The target, a protein from Gammaproteobacteria containing the N-terminal domain of a type I restriction-modification M subunit: MAIKKSELYSSLWKSCDELRGGMDASQYKDYVLVLLFVKYVSDKYAGDPNSLIEVPEGGSFADMVALKGDKEIGDKINKIIARLAEANNLTGVIDVADFNDQERLGKGKEMVDRLSNLVSIFNSPGLDFRSNRAQGDDILGDAYEYLR

The starting design, a 94-residue helical minibinder: RSERERRRRRVIKALFFYISFKFFKKLFEFAEERGGEDEEAMEELLELFISSLDYAEELVRRSRNGDKEEVEKLIKEFIKELGRKAARFLDKLQ

Computed backbone of the complex, before any changes:
Amino acid sequence: MAIKKSELYSSLWKSCDELRGGMDASQYKDYVLVLLFVKYVSDKYAGDPNSLIEVPEGGSFADMVALKGDKEIGDKINKIIARLAEANNLTGVIDVADFNDQERLGKGKEMVDRLSNLVSIFNSPGLDFRSNRAQGDDILGDAYEYLR
Amino acid sequence: RSERERRRRRVIKALFFYISFKFFKKLFEFAEERGGEDEEAMEELLELFISSLDYAEELVRRSRNGDKEEVEKLIKEFIKELGRKAARFLDKLQ
């Protein structure tokens, strides 16, 4: 079943928006952008010794997926992002959002469920940047054609 | 010599992605101020962000073989392209 890129991004945003709770858009965007970035670089570069972006051990999107249900998921997501940032000289750029912020994300089980579900949205089979490595022009071509 | 070149490449890489992140954070803030928080606008912003990351990757690859003057030219080209994408996006919000 083929899904258009525009439908994929629309579905992604709807799912993320349903989980934001009481945050306004400016607060929520920081979480979505950094998760999208980590997913993007993990799909493209993890396991590639010649990679443009270094994806260190403990700094990948797969490491976030392994945290689903973890009672310390917020703090541990912060640490994953910090490792990725430090490896690439991106400290202060991608590690600004606090995934352990209880005022924005809730407490206890509420935070664990919210972050676990948020990570699951980005783990969707349709959201896959690895195809850019084999036939990446198809994904970019569709996006550019739509945006012209 | 080799370590110096490796450090140069890390700095250039960081600069392109730094520009992408800072630019799109500001674009999101600007879109919010213009009432562009609806689902369609946010979808387009996410697509533009990914496209800019792909473009940044291409320009970093081209910069690996360039001297300082060529790298500066590529950075200016990148900033100009981001500005064009932002202008097109903002025109659609009206």

The site was mostly helical. On the target, Leu33, Leu36 and Phe37 formed a hydrophobic stretch, with Tyr9 and Trp13 to one side and loops carrying Leu52, Ile53, Val93 and Ile94 nearby. Its polar groups included Lys5, Lys29 and Lys44. The binder laid its first two helices across this surface. Every structure and outcome here reflects how a prediction model saw the interface, and none was measured in a laboratory.

Each trial modified the best design so far, called the incumbent, and was compared with it.

The first trial put alanine in place of Glu32 and methionine in place of Phe49. It scored far below the starting design. In the first helix, Glu32 had hydrogen-bonded to the backbone of the target's Ser26, while in the second, Phe49 had rested on the target's Leu33. Trading a rigid ring for a flexible chain may have loosened that contact, but the model could not place the variant reliably.

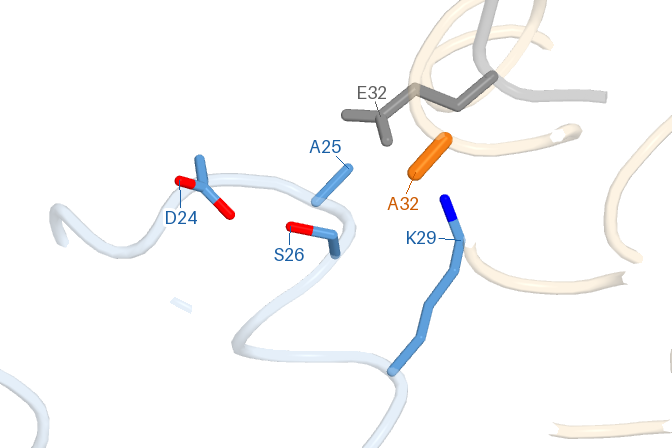
Alanine in place of Glu32 near the target's Asp24, Ser26 and Lys29, with the old side chain gray, the new one orange and target residues blue. Here and below, any dashes link polar atoms that lie close in one sampled model; a bond that most other predictions lack is treated as absent in the text.

Trial 2 combined isoleucine in place of Ala14, leucine in place of Phe21 and tyrosine in place of Ile50. This was a poorer predicted binder, again without a dependable pose. Ala14 had touched the target's Asn89, and Phe21 its Phe37 and Val93. Ile50 had fitted among the target's Tyr9, Leu36 and Phe129, where a bulky tyrosine might not find room.

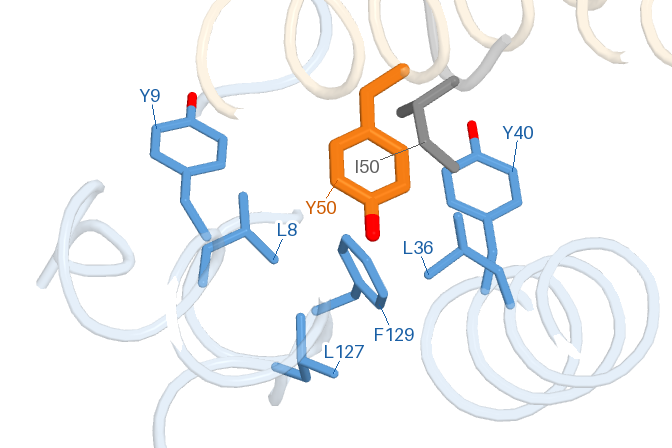
Tyrosine in place of Ile50, with the target's Tyr9, Leu36, Tyr40 and Phe129.

Trial 3 introduced glycine in place of Glu43 and alanine in place of Glu57, both in the second helix. The design ranked far higher and became the incumbent. Glu43 had leaned against the target's Tyr9 and Ser10, which glycine only grazed. Glu57 gave up hydrogen bonds to the target's Tyr40 and Tyr45 and a salt bridge to its Lys44, while the binder's Lys25 gained a salt bridge to the target's Asp30. Burying a carboxylate means stripping away its water, so shedding these glutamates may have let the helix settle at less cost.

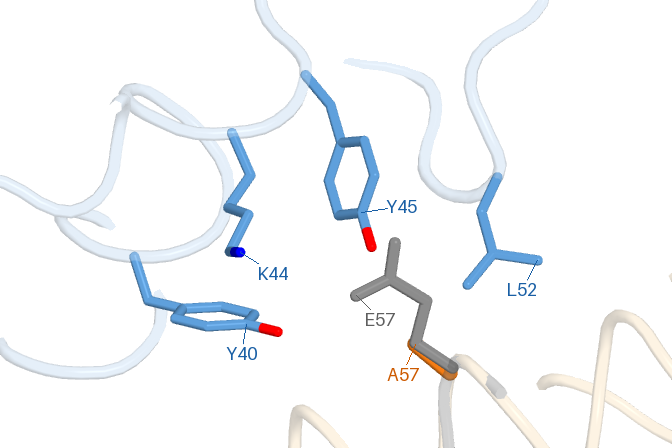
Alanine in place of Glu57, with the target's Tyr40, Lys44, Tyr45 and Leu52.

With tryptophan in place of Arg10 and leucine in place of Phe49, trial 4 was far less likely to bind, by the model. The tryptophan reached further than the arginine had, covering the target's Ala87 to Asn89 and hydrogen-bonding to the backbone. Leucine, however, only brushed the target's Leu33 and Leu36. The new contacts at the edge perhaps could not offset looser packing in the middle.

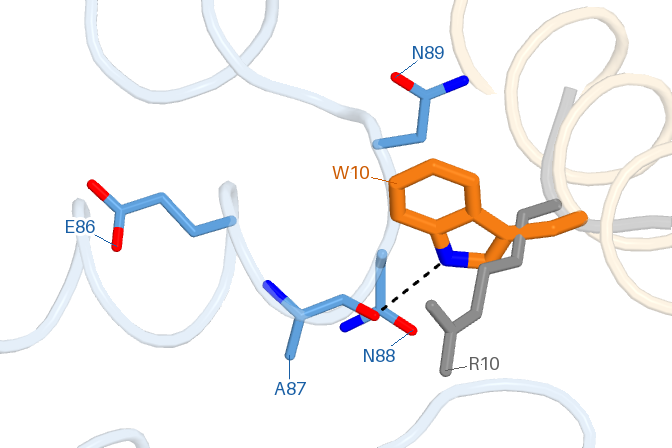
Tryptophan in place of Arg10, with the target's Ala87, Asn88 and Asn89.

Trial 5 tested methionine in place of Ala14, serine in place of Gly43 and aspartate in place of Glu81. Together they were predicted to destabilize the complex greatly. Position 14 switched from the target's Asn89 to its Val93, and position 81, in the third helix, stayed out of the interface. Serine pressed against the target's Tyr9 and Ser10, while the binder's Leu46 lost the target's Tyr9 and Val32. Even a small side chain at 43 may have propped the helices apart.

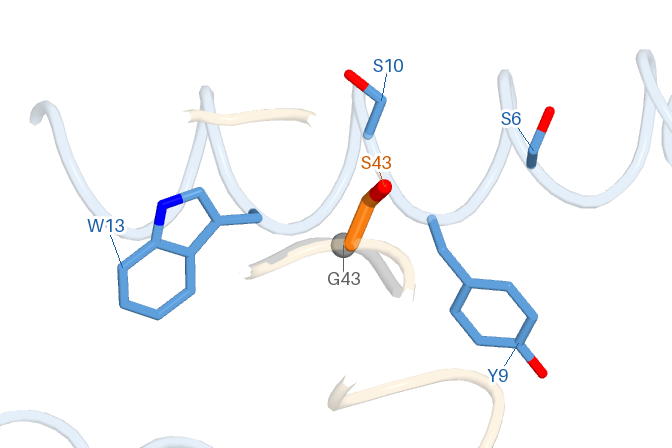
Serine in place of Gly43, with the target's Ser6, Tyr9, Ser10 and Trp13.

In trial 6, valine in place of Phe21, valine in place of Ser51 and phenylalanine in place of Tyr55 gave a much poorer predicted binder. Of the hydrophobic patch that Phe21 had spanned, the short valine reached only the target's Val93. Positions 51 and 55, previously unengaged, met the target's C-terminal stretch around Ala143. More contact there did not make a better design.

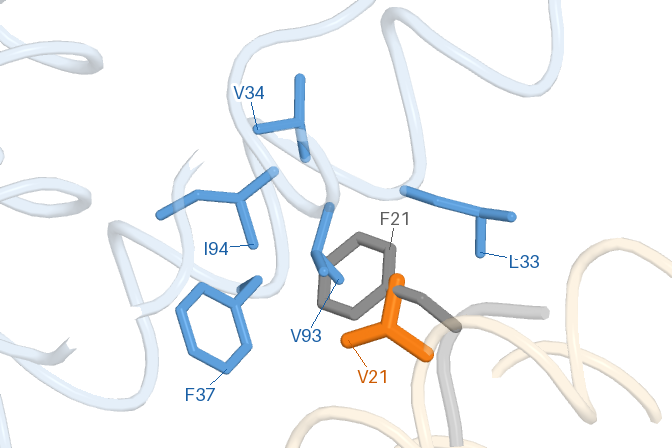
Valine in place of Phe21, with the target's Leu33, Val34, Phe37, Val93 and Ile94.

Trial 7, with alanine in place of Leu46 and asparagine in place of Glu58, ranked lower. Leu46 had nestled among the target's Tyr9, Leu12, Trp13, Val32 and Leu36. Alanine met only the target's Leu8 and Leu12, and the binder shifted. Since position 58 made no lasting contact in either form, the lost hydrophobic bulk was the likelier cause.

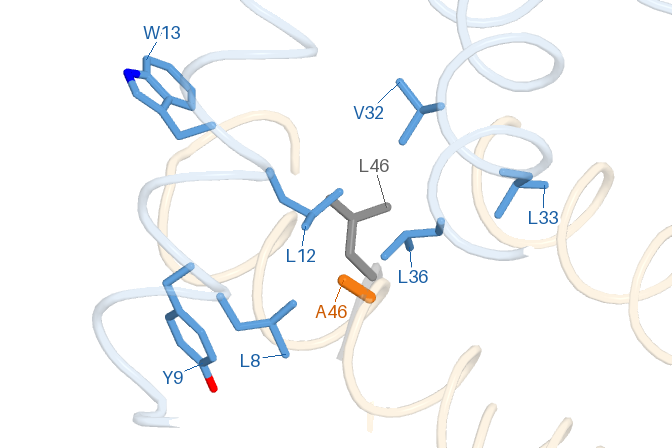
Alanine in place of Leu46, with the target's Leu8, Tyr9, Leu12, Trp13, Val32 and Leu36.

Trial 8 brought isoleucine in place of Phe17, asparagine in place of Lys25 and serine in place of Glu39. It scored above the incumbent, and all three changes were carried forward. Isoleucine kept hold of the target's Phe37 and Ile53 and exchanged its Leu52 for Leu90. Asparagine gave up the salt bridge to the target's Asp30 but hydrogen-bonded to its Lys29, removing a positive charge from beside that lysine. Ser39 made a backbone hydrogen bond to the target's Ser10, and the binder's Phe24 came to rest on the target's Lys29 and Leu33. Any of these could have contributed.

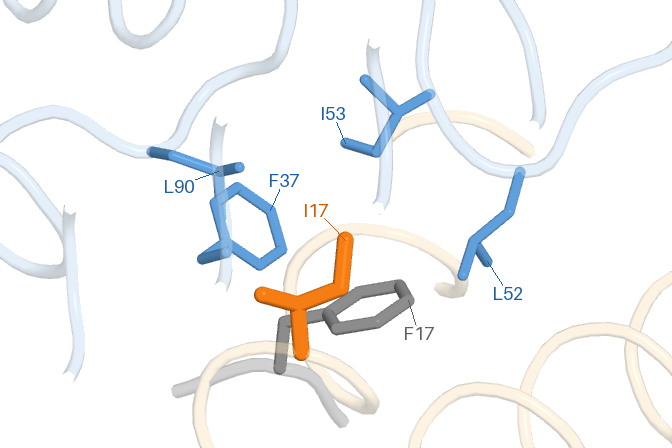
Isoleucine in place of Phe17, with the target's Phe37, Leu52, Ile53 and Leu90.

Alanine in place of Tyr18 and histidine in place of Phe28 made up trial 9, which ranked about level and was not kept. Alanine still touched the target's Val93, and histidine still lay against its Ser26 and Lys29. Neither first-helix position appeared to need its original ring.

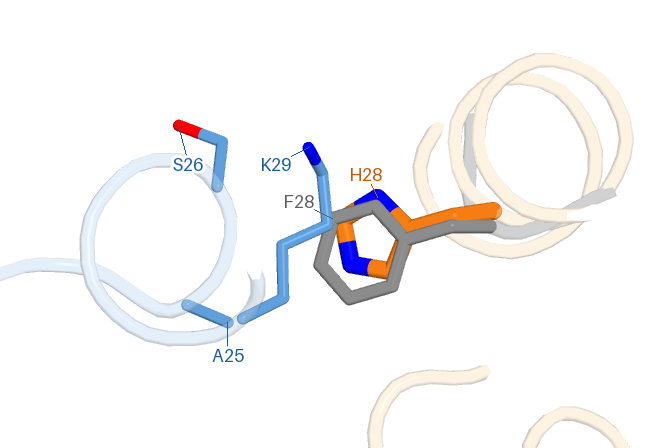
Histidine in place of Phe28, with the target's Ala25, Ser26 and Lys29.

Trial 10 used methionine in place of Tyr18, leucine in place of Gly43 and isoleucine in place of Leu53. The model judged it far less likely to bind. Positions 18 and 53 kept their partners, the target's Val93 for one and its Phe37 and Tyr40 for the other. Leucine at 43 met the target's Tyr9, the pose moved, and the binder's Phe24 lost its contacts. As in trial 5, this suggested little room at 43.

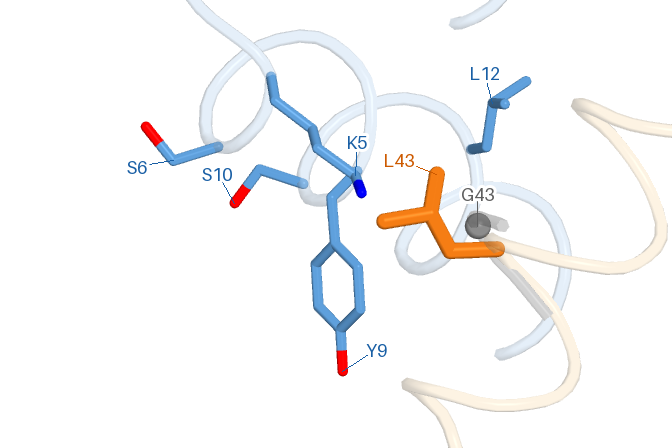
Leucine in place of Gly43, with the target's Ser6, Tyr9 and Ser10.

Trial 11 placed tyrosine in place of Phe24, serine in place of Glu40 and aspartate in place of Ile50. It scored far below the incumbent. Tyr24 retained the target's Leu33 but not its Lys29, and position 40 remained marginal. Aspartate gained a salt bridge to the target's Lys5 and a hydrogen bond to its Tyr9, but lost its Leu36. Those bonds probably could not repay the cost of putting a charge among aromatic rings.

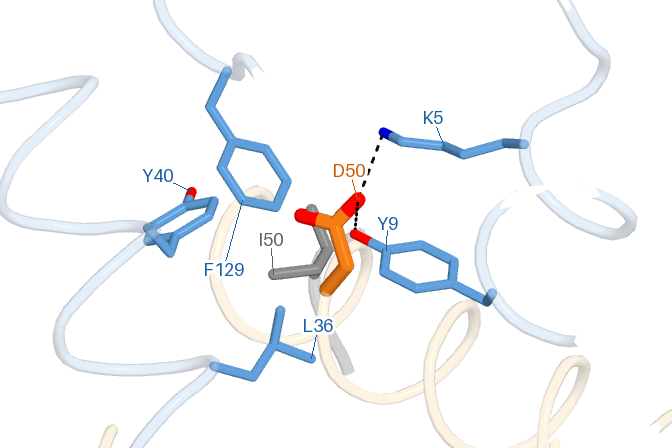
Aspartate in place of Ile50, with the target's Lys5, Tyr9, Leu36, Tyr40 and Phe129.

For trial 12, leucine in place of Phe21, asparagine in place of Gly43 and serine in place of Phe49 ranked far lower. No trustworthy pose emerged to explain why. Both phenylalanines had covered the target's Leu33 and Phe37, so the variant plausibly thinned the hydrophobic core while crowding position 43.

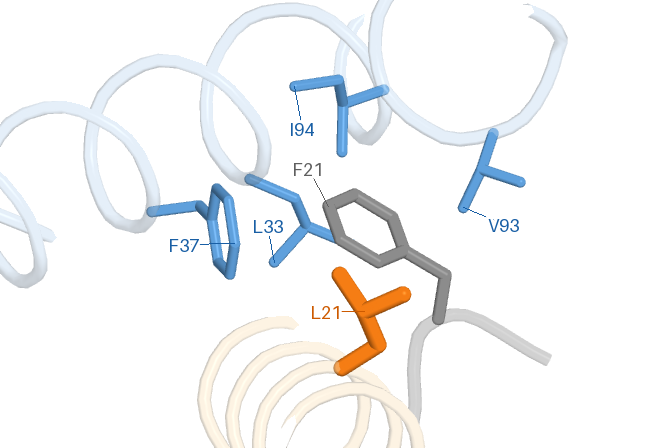
Leucine in place of Phe21, with the target's Leu33, Phe37, Val93 and Ile94.

Trial 13 had isoleucine in place of Phe21, alanine in place of Glu32 and lysine in place of Glu40. It scored about the same, and the incumbent stayed. Isoleucine only skimmed the target's Leu33, Val93 and Ile94, so a ring at 21 was not indispensable, and the earlier losses involving that position may have owed much to accompanying changes. Positions 32 and 40 had little contact to lose. The tolerance of Ala32 also pointed toward Met49 in the first trial, although the background differed.

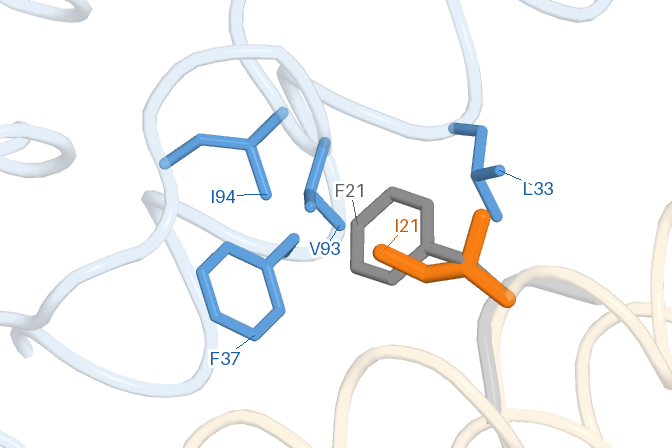
Isoleucine in place of Phe21, with the target's Leu33, Phe37, Val93 and Ile94.

Trial 14 joined tyrosine in place of Lys13, glutamate in place of Ser39 and arginine in place of Glu47. This better predicted binder became the incumbent. Lys13 had touched only the target's Leu52, whereas tyrosine spread over its Tyr45, Leu52 and Ile53, a surface suited to an aromatic ring. The binder's Arg10 gained hydrogen bonds to the target's Ser51. Glu39 stayed against the target's Lys14, and Arg47 against its Lys5 and Tyr9, though each lost a backbone hydrogen bond.

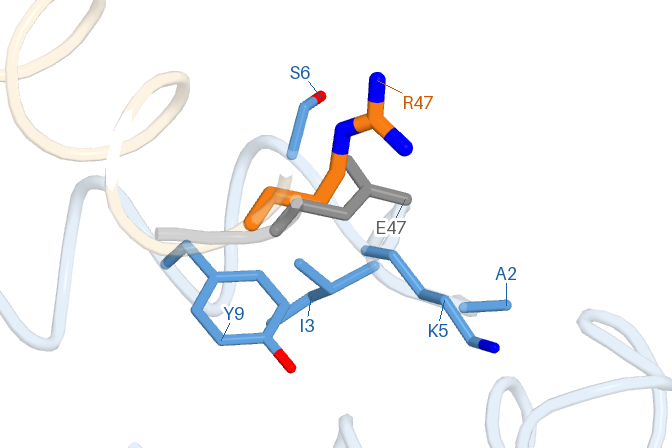
Arginine in place of Glu47, with the target's Lys5, Ser6 and Tyr9.

In trial 15, glutamate in place of Arg47 and aspartate in place of Ser51 left the ranking essentially unchanged and were not adopted. Glutamate touched the target's Lys5 and Tyr9, as arginine had. Aspartate added a salt bridge to that lysine, perhaps too exposed to water to matter.

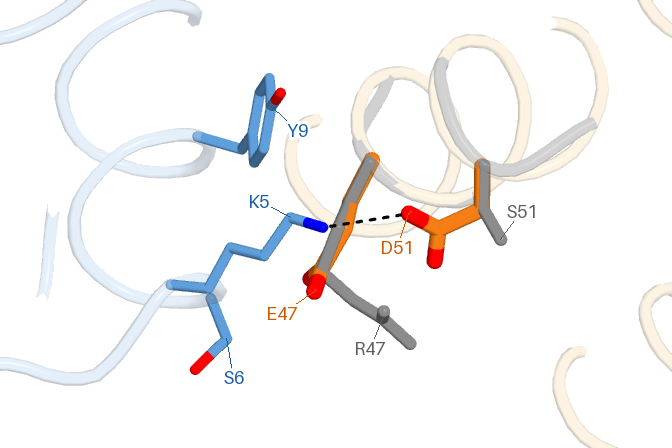
Glutamate in place of Arg47 and aspartate in place of Ser51, with the target's Lys5, Ser6 and Tyr9.

Trial 16 combined alanine in place of Glu3, leucine in place of Arg6 and glutamate in place of Arg47. It was a comparable predicted binder, so the incumbent remained. Position 3 lay outside the interface, Leu6 inherited the contact with the target's Asn50, and position 47 kept its neighbors. The binder's Arg10 lost a salt bridge to the target's Glu54 but gained a hydrogen bond to the backbone of its Pro49.

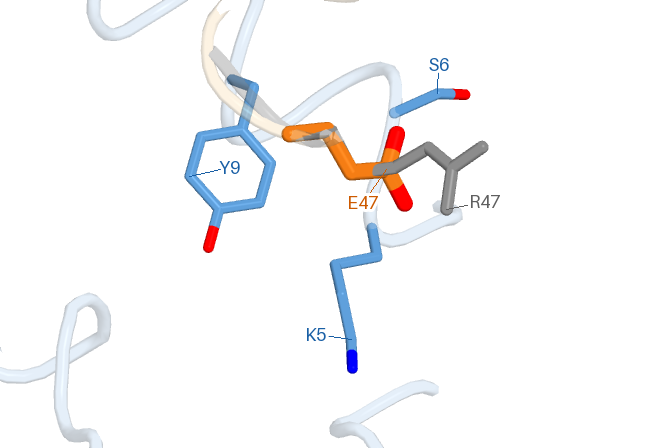
Glutamate in place of Arg47, with the target's Lys5, Ser6 and Tyr9.

Valine in place of Asp38, glutamate in place of Arg47 and aspartate in place of Ser51 formed trial 17. It scored on a par with the incumbent and was set aside. Position 38, in a binder loop, stayed clear of the target. Glu47 hydrogen-bonded to the backbone of the target's Ser6, and Asp51 again paired with its Lys5, without evident benefit.

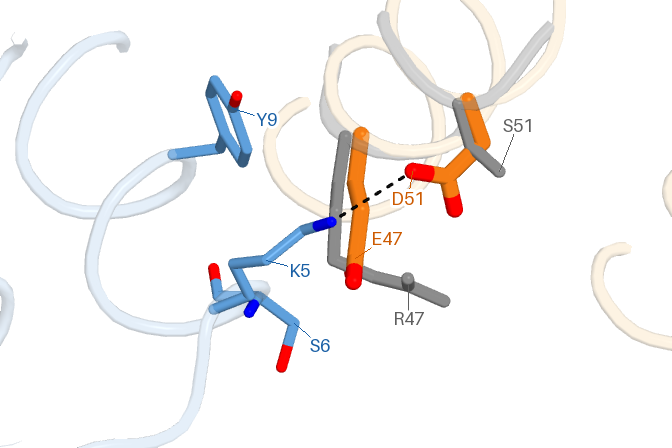
Glutamate in place of Arg47 and aspartate in place of Ser51, beside the target's Lys5, Ser6 and Tyr9.

Trial 18 paired lysine in place of Glu40 with glutamate in place of Arg47. It ranked neither higher nor lower. Position 40 still just grazed the target's Ser10, and position 47 kept its partners. This repeated indifference to charge at 47 suggested that the gain in trial 14 came from its other changes, most plausibly Tyr13.

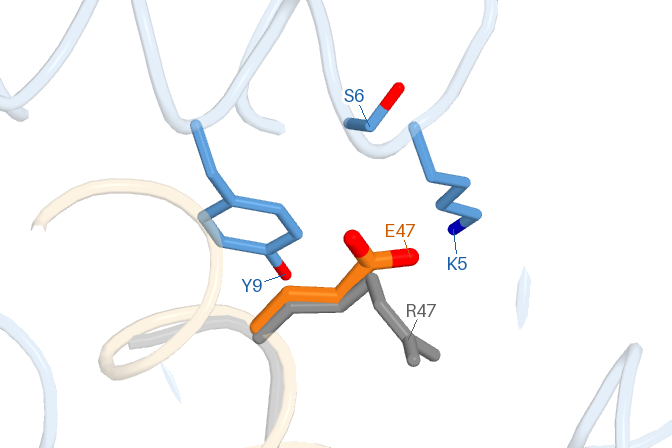
Glutamate in place of Arg47, beside the target's Lys5, Ser6 and Tyr9.

The best design overall was that of trial 14, which ranked far above the start and had a confidently predicted interface. It carried Tyr13, Ile17, Asn25, Gly43, Arg47 and Ala57, with position 39 back at its original glutamate.

Its sequence: RSERERRRRRVIYALFIYISFKFFNKLFEFAEERGGEDEEAMGELLRLFISSLDYAAELVRRSRNGDKEEVEKLIKEFIKELGRKAARFLDKLQ

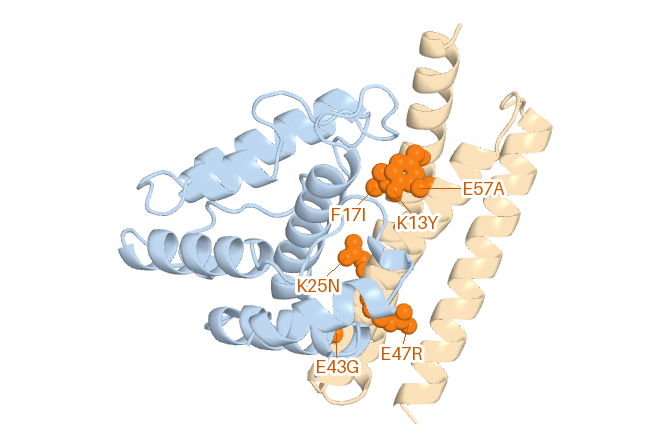
The whole final complex, with the target pale blue, the binder pale orange and side chains that differ from the start as orange spheres.

The predictions favor a binder that covers this target's hydrophobic surface with both helices. On the second helix, they favor leucine at 46 against the target's Trp13 and Leu36, phenylalanine at 49 over its Leu33 and Phe37, and isoleucine at 50 beside its Tyr9 and Phe129. Leu53 and Asp54 completed that face, the aspartate bonding to the target's Tyr40 and Lys44. On the first helix, they favor tyrosine at 13 and isoleucine at 17 around the target's Ile53, a neutral polar residue at 25 beside its Lys29, and phenylalanine or isoleucine at 21. The best models had glycine at 43 and alanine at 57, while binder positions 32, 40 and 47 tolerated changes of charge.

Because changes came in groups, these preferences are inferences. The predictions argue against adding a side chain at 43, shrinking 46, replacing the ring at 49, or putting charge or extra bulk at 50, and they gave no reward for extra salt bridges at the rim.